Biochemist: The target is a DUF302 domain-containing protein from Bacillota: MEMNYELKTDKSFDEAIKSIKEHLEKCKFGVLWELNFKNKLAEKGFEFGRDIQILEVCNPGNAFEVLGKNIEVAYFLPCKIVVYEKDDGMYIGMVRPQKLIELLGDDNLQRIATSIESDLKKAIQDASK

The starting nanobody, numbered sequentially like the target, is: EVQLVESGGGLVQPGGSLRLSCAASGFTFSDYYMSWVRQAPGKGLEWIGEIGYFGGTFYNPSLKSLVTISRDNSKNTLYLQMNSLRAEDTATYYCTASKTFSAFDIGGMDYWGQGTTVTVSS

Predicted complex (target, then binder):
Amino acid sequence: MEMNYELKTDKSFDEAIKSIKEHLEKCKFGVLWELNFKNKLAEKGFEFGRDIQILEVCNPGNAFEVLGKNIEVAYFLPCKIVVYEKDDGMYIGMVRPQKLIELLGDDNLQRIATSIESDLKKAIQDASK
Amino acid sequence: EVQLVESGGGLVQPGGSLRLSCAASGFTFSDYYMSWVRQAPGKGLEWIGEIGYFGGTFYNPSLKSLVTISRDNSKNTLYLQMNSLRAEDTATYYCTASKTFSAFDIGGMDYWGQGTTVTVSS
Repeated sequence: MEMNYELKTDKSFDEAIKSIKEHLEKCKFGVLWELNFKNKLAEKGFEFGRDIQILEVCNPGNAFEVLGKNIEVAYFLPCKIVVYEKDDGMYIGMVRPQKLIELLGDDNLQRIATSIESDLKKAIQDASK
Repeated sequence: EVQLVESGGGLVQPGGSLRLSCAASGFTFSDYYMSWVRQAPGKGLEWIGEIGYFGGTFYNPSLKSLVTISRDNSKNTLYLQMNSLRAEDTATYYCTASKTFSAFDIGGMDYWGQGTTVTVSS
């Protein structure tokens, strides 16, 4: 069972970012923060050589529910989506919410984590096409 | 010279409906989350809701059944439809813009309009 979920896309880096933002909105996730690591490292004099974008995303209703059940979920929030370049192309992915919840060992979060993961997997699937 | 200009405010009777508009200029409208925020007399700011780059909407749960936010990127315009208005909905209504989702940072919006006043009174 893989810790990460990611799909290869034929989209360019910029189009993949635009597409995942669109599909995240459809499942009510907004983008709280984003970082272009290649550009940020270049500003500090480090040439990374690959495109990588980090998106921190949040569904406020989901966040309210999971924090209400176990405040320690805060260590894993907000959810993180990555768009990045590998040797064979562009990928959109995340660490799986179900795997993060396994680290807490709190079975009360299983149902909501499964639902969140399903929504985010669909967004990644639709954005990658 | 960023401008956000609200319109459509005024006097309305309880139970009535009102549609507010916000005309935006001076920035790339489609790159911004757009929000409505209100301030009742003598009260703090209250977030109504927000609409994302692609039209996804986010609402204050206490207002969700009463309001609808929409945007028209071709006209650089944000809208707020309000229904079943009550005296407690009397407030100044502000249009705001932010580069990122602002649901957790109501006072940190990048741009603010001057507001339009809605008065709900019989």

All structures and binding outcomes here are predicted from modeled complexes, not measured.

The first design combines Y33→D, G52→D and F101→A in the binder. How does it fare?

Structural biologist: It comes out far behind in the prediction, so the starting design remains the parent. The binder's Y33, in CDR1, and F101, in CDR3, both hydrogen-bond to the backbone of target V31, and F101 also rests against G30, V31, L32 and P60. Binder G52 grazes target E25. The mutant has no reliable placement. Stripping two rings from the interface and putting an acid near E25 could each hurt, but their effects can't be separated.

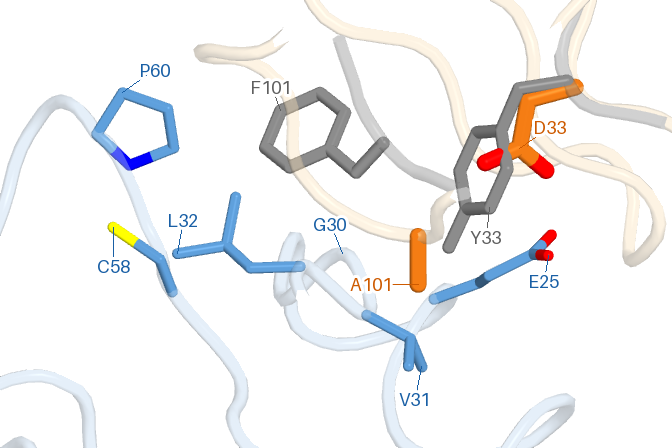
F101→A and Y33→D overlaid on the parent's pose near target G30, V31, L32 and P60, with old side chains gray, new ones orange and target residues blue. Only one of the repeated predictions is pictured each time, with dashes for its possible hydrogen bonds; only those that persist from model to model count as bonds in the text.

Biochemist: What about F54→N alone, in CDR2?

Structural biologist: That is predicted to diminish binding greatly, and it is dropped. F54 lies against K18, K21, E22 and E25 on a target helix, with its backbone bonded to E25. With asparagine, no convincing complex emerges. Those charged residues have nonpolar stems, which a broad ring probably covers better than a small polar amide.

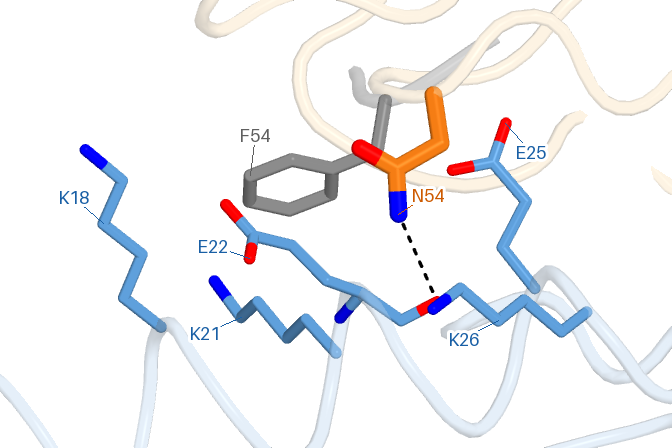
F54→N beside target K18, K21, E22, E25 and K26.

Biochemist: And Y53→N with T57→W, in the same loop?

Structural biologist: The pair is predicted to be harmful, so the parent stays. N53 keeps the backbone hydrogen bond to target E25 but loses tyrosine's contact with K21. W57 leans on target K28, whereas threonine makes hydrogen bonds to it. Trading those bonds for bulk may be costly, though neither mutation is tested alone.

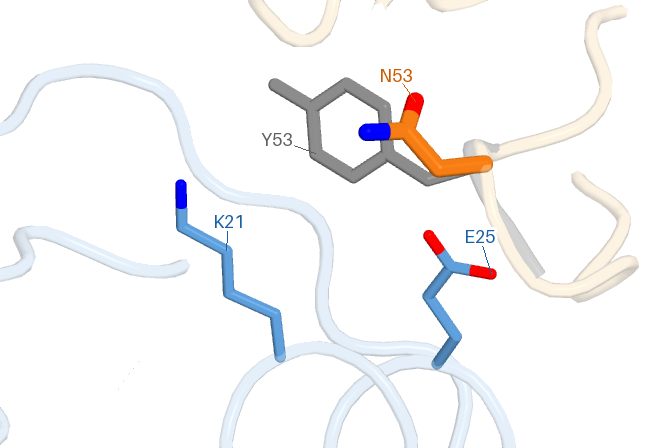
Y53→N beside target K21 and E25.

Biochemist: How does F54→H with F101→P do?

Structural biologist: It falls far behind in the prediction and is discarded. The parent's rings cover the target's helix and its strand around V31, while the mutant's pose is uncertain. Histidine is smaller and more polar than phenylalanine, and proline lacks the amide hydrogen that backbone pairing with V31 may need. Either could be responsible.

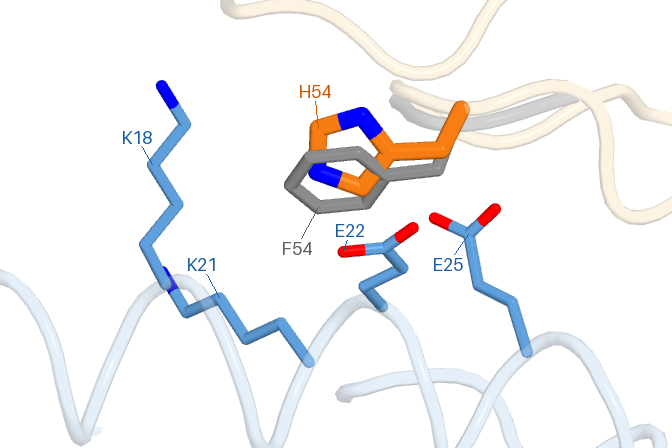
F54→H overlaid on the parent's pose, with target K18, K21, E22 and E25.

Biochemist: Next is G56→A with F101→M.

Structural biologist: This design comes out ahead in the prediction and becomes the parent. A56 keeps its backbone bond to target E25 and now packs against that residue too. M101 preserves phenylalanine's contacts, including the backbone pairing with V31. Nearby, binder T100 gains contact with V31 and a hydrogen bond to the L32 backbone, while binder F58 exchanges target F29 and G30 for P60. The added methyl, the more flexible methionine or both may allow a closer fit.

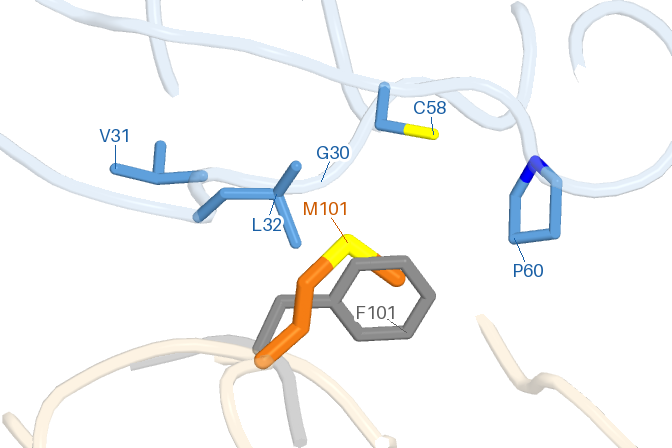
F101→M among target G30, V31, L32, C58 and P60.

Biochemist: What does F58→W do in CDR2?

Structural biologist: It is predicted to boost binding and is carried forward. Phenylalanine touches target K28 and P60. Tryptophan retains both, reaches G30 and hydrogen-bonds to the K28 backbone. Its larger ring carries an NH donor, which plausibly suits a spot offering both packing surface and a backbone carbonyl. Elsewhere, binder Y33 picks up G30, and M101 stops packing against V31 but remains bonded to it.

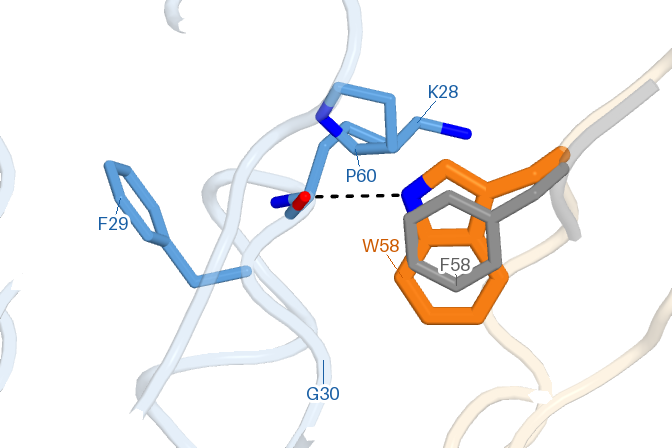
F58→W near target K28, F29, G30 and P60.

Biochemist: And G108→A, in CDR3?

Structural biologist: The prediction is essentially unchanged, and so the parent stands. Neither residue makes lasting contact with the target, so the methyl seems to have nothing to engage.

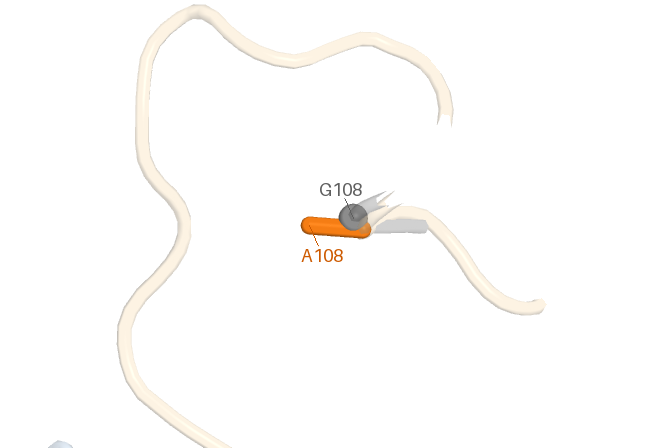
G108→A, with no target residue close enough to show.

Biochemist: What happens with Y53→E, A103→V and M109→A together?

Structural biologist: They are predicted to be helpful, and all three enter the parent. E53 gives up contact with target K21 but keeps its backbone bond to E25, so a ring there is dispensable in this setting. V103 brushes target P60, where alanine has no steady contact, and position 109 stays off the interface. Binder W58 adds contact with E25, and binder F104 with L32 and C58. That extra packing may explain the gain, but no single mutation can take the credit.

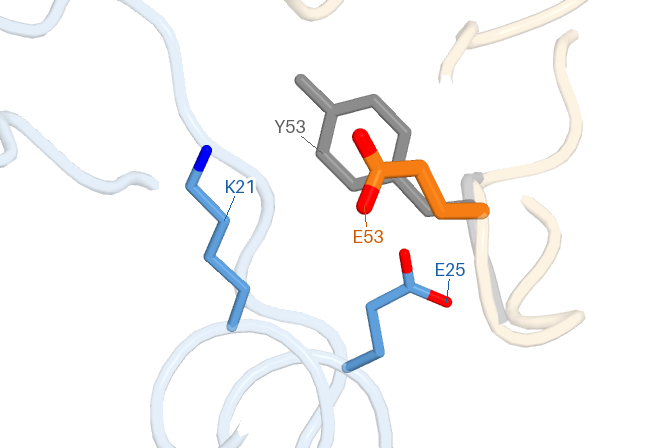
Y53→E beside target K21 and E25.

Biochemist: Then comes W58→Y with M101→F and V103→A.

Structural biologist: The prediction puts that far behind the parent, and it is set aside. Y58 still meets target K28 and P60, but loses E25, G30 and the hydrogen bond to the K28 backbone. F101 keeps methionine's contacts and adds packing with V31, which binder T100 loses. A103, like valine, only skims P60. Tryptophan's earlier benefit makes its removal my main suspect, although the other mutations may contribute.

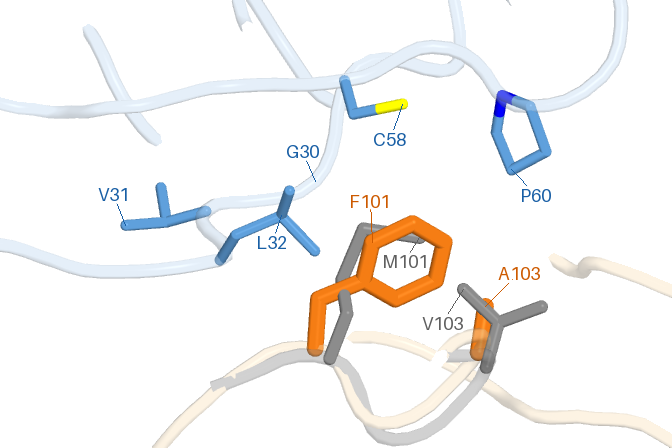
M101→F and V103→A near target G30, V31, L32, C58 and P60.

Biochemist: How about Y33→T with F104→M?

Structural biologist: They are predicted to be very harmful, and neither is kept. Y33 touches target G30 and bonds to the V31 backbone, while threonine, apparently too short, holds no contact. F104 spans target L32, C58 and P60, but methionine meets only L32. Binder T100 also loses V31. Both rings plausibly supply reach and surface that their replacements lack.

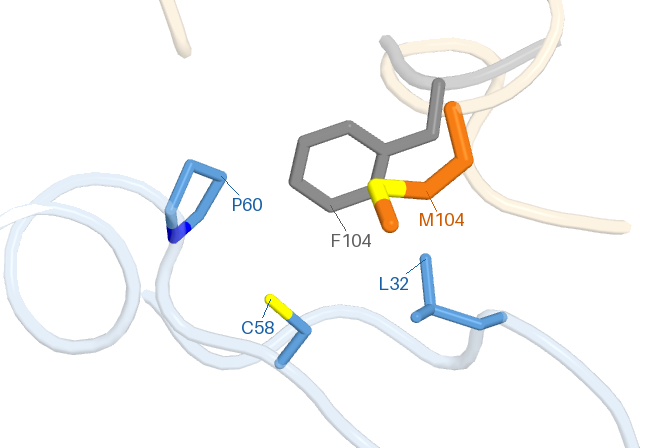
F104→M near target L32, C58 and P60.

Biochemist: What does G108→A do on the current parent?

Structural biologist: It is predicted to be harmless, with no real gain, and isn't adopted. Position 108 still has no steady partner on the target.

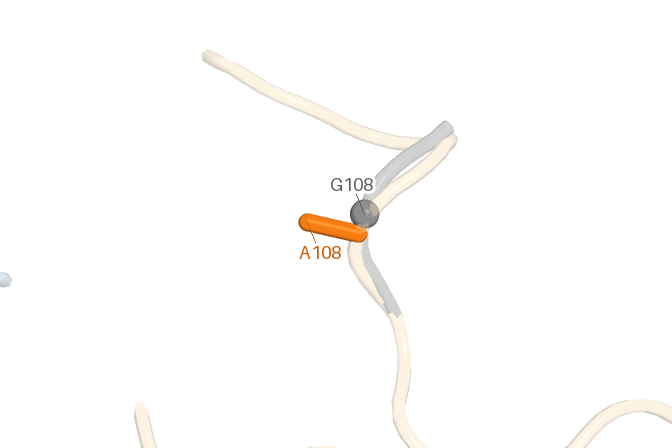
G108→A in CDR3, with no target residue in drawing range.

Biochemist: And its neighbor, G107→F?

Structural biologist: That comes out about level in the prediction, leaving the parent in place. Like glycine, the ring finds no stable contact, so its hydrophobic surface presumably goes unused.

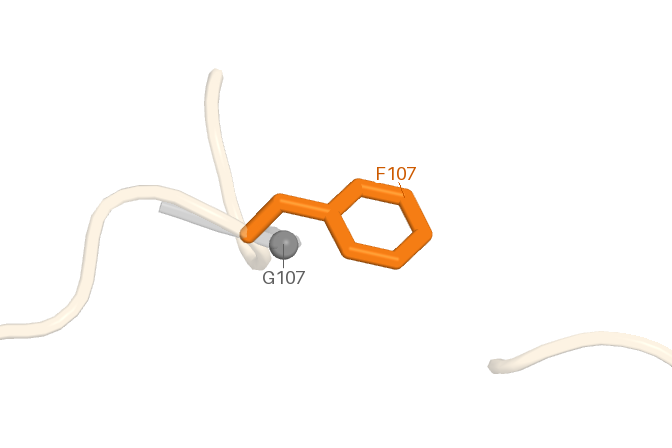
G107→F, with no target residue near enough to draw.

Biochemist: What about S98→A paired with G108→A?

Structural biologist: Predicted binding hardly moves, and the parent is retained. Neither CDR3 position engages the target consistently, before or after.

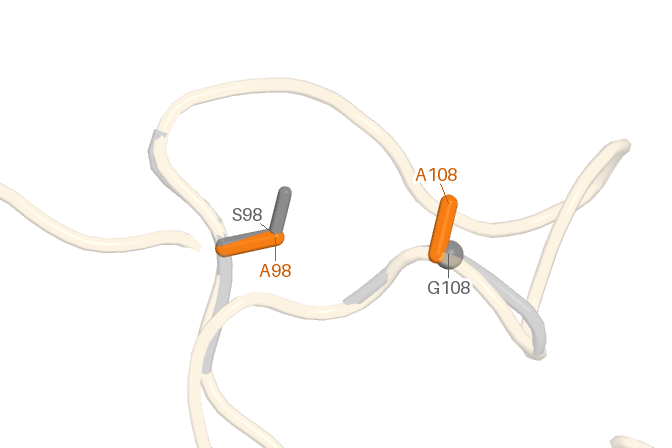
S98→A and G108→A, with no target residue close enough to appear.

Biochemist: How do T100→F and V103→L fare?

Structural biologist: They roughly tie with the parent in the prediction and aren't taken up. F100 keeps threonine's contacts with target V31 and L32 and extends to W33 and E34. L103 settles against P60, which valine only grazes. However, binder F104 loses C58 and P60, and W58 loses E25. The bulkier residues may gain their contacts at the expense of others.

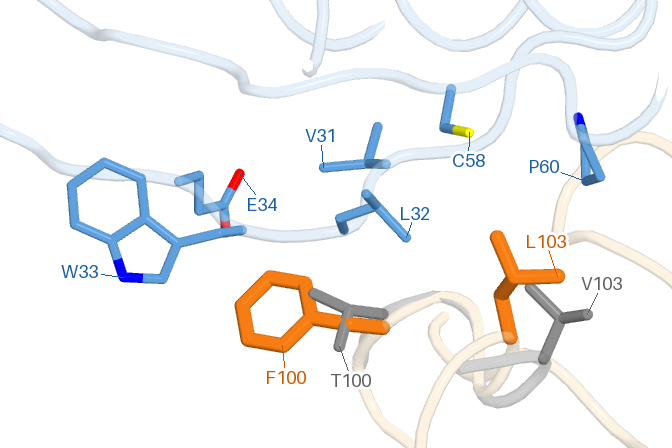
T100→F and V103→L near target V31, L32, W33, E34, C58 and P60.

Biochemist: And S102→T with G108→A?

Structural biologist: This pair comes out ahead in the prediction, giving a new parent. Neither position holds a target contact before or after, but binder M101 regains packing with V31, and V103 now rests on P60. Since G108→A alone changes little, T102 or the combination may shape CDR3 favorably. Their own contacts don't explain it.

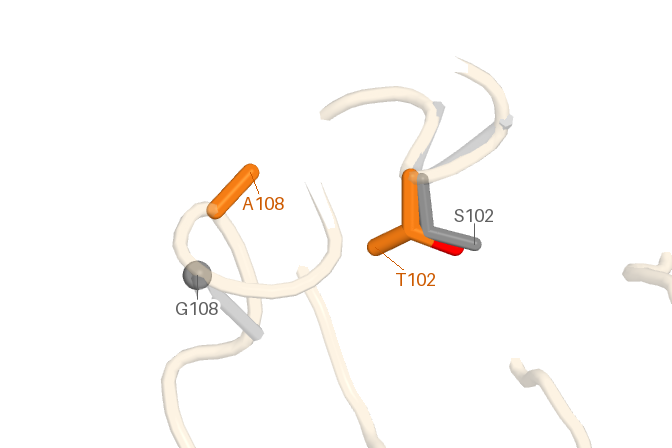
S102→T and G108→A, with no target residue within drawing distance.

Biochemist: What about D31→Y in CDR1 with F54→I?

Structural biologist: Together they are predicted to diminish binding, so both are dropped. Y31 packs against target K18, which aspartate scarcely reaches. I54 retains E22, E25 and the backbone bond and adds K26, but loses K18 and K21. Binder E53 also ends up near the like-charged E22 and E25, and W58 loses E25. Poorer helix coverage and charge repulsion may outweigh the new contacts.

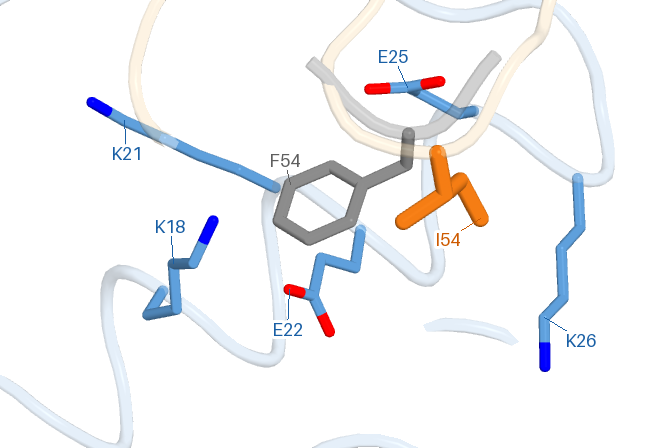
F54→I beside target K18, K21, E22, E25 and K26.

Biochemist: Which design is best overall?

Structural biologist: The one carrying Y53→E, G56→A, F58→W, F101→M, S102→T, A103→V, G108→A and M109→A. It comes out far ahead of the start in the prediction, with a confidently modeled interface.

Its sequence is: EVQLVESGGGLVQPGGSLRLSCAASGFTFSDYYMSWVRQAPGKGLEWIGEIGEFGATWYNPSLKSLVTISRDNSKNTLYLQMNSLRAEDTATYYCTASKTMTVFDIGAADYWGQGTTVTVSS

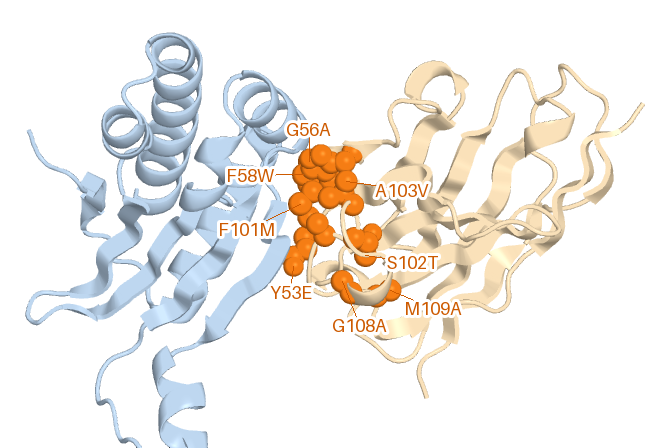
The whole final complex, with the target pale blue, the binder pale orange and side chains that differ from the start as orange spheres.

Biochemist: So what does this target want from a binder?

Structural biologist: The predictions favor backbone hydrogen bonds surrounded by close packing. At the target's helix, binder residues 53 to 56 bond through their backbones to E25, with a small alanine fitting at 56 and phenylalanine at 54 covering K18, K21, E22 and E25. T57 and W58 bond to target K28, and tryptophan at 58 is the one gain shown by a single mutation.

At the target's strand, they favor a long hydrogen-bonding tyrosine at binder position 33 and a hydrophobic residue such as methionine at 101, whose backbone pairs with V31. Binder T100, V103 and the aromatic F104 complete the cover over V31, L32, C58 and P60.

They disfavor a small polar residue at 54. With less certainty, because the mutations come in groups, they also argue against histidine or isoleucine there, short side chains at 33, alanine or proline at 101, bulk at 57 and smaller or nonaromatic replacements at 58 and 104. Enlarging side chains brings little predicted benefit when they reach nothing or their new contacts come with losses elsewhere.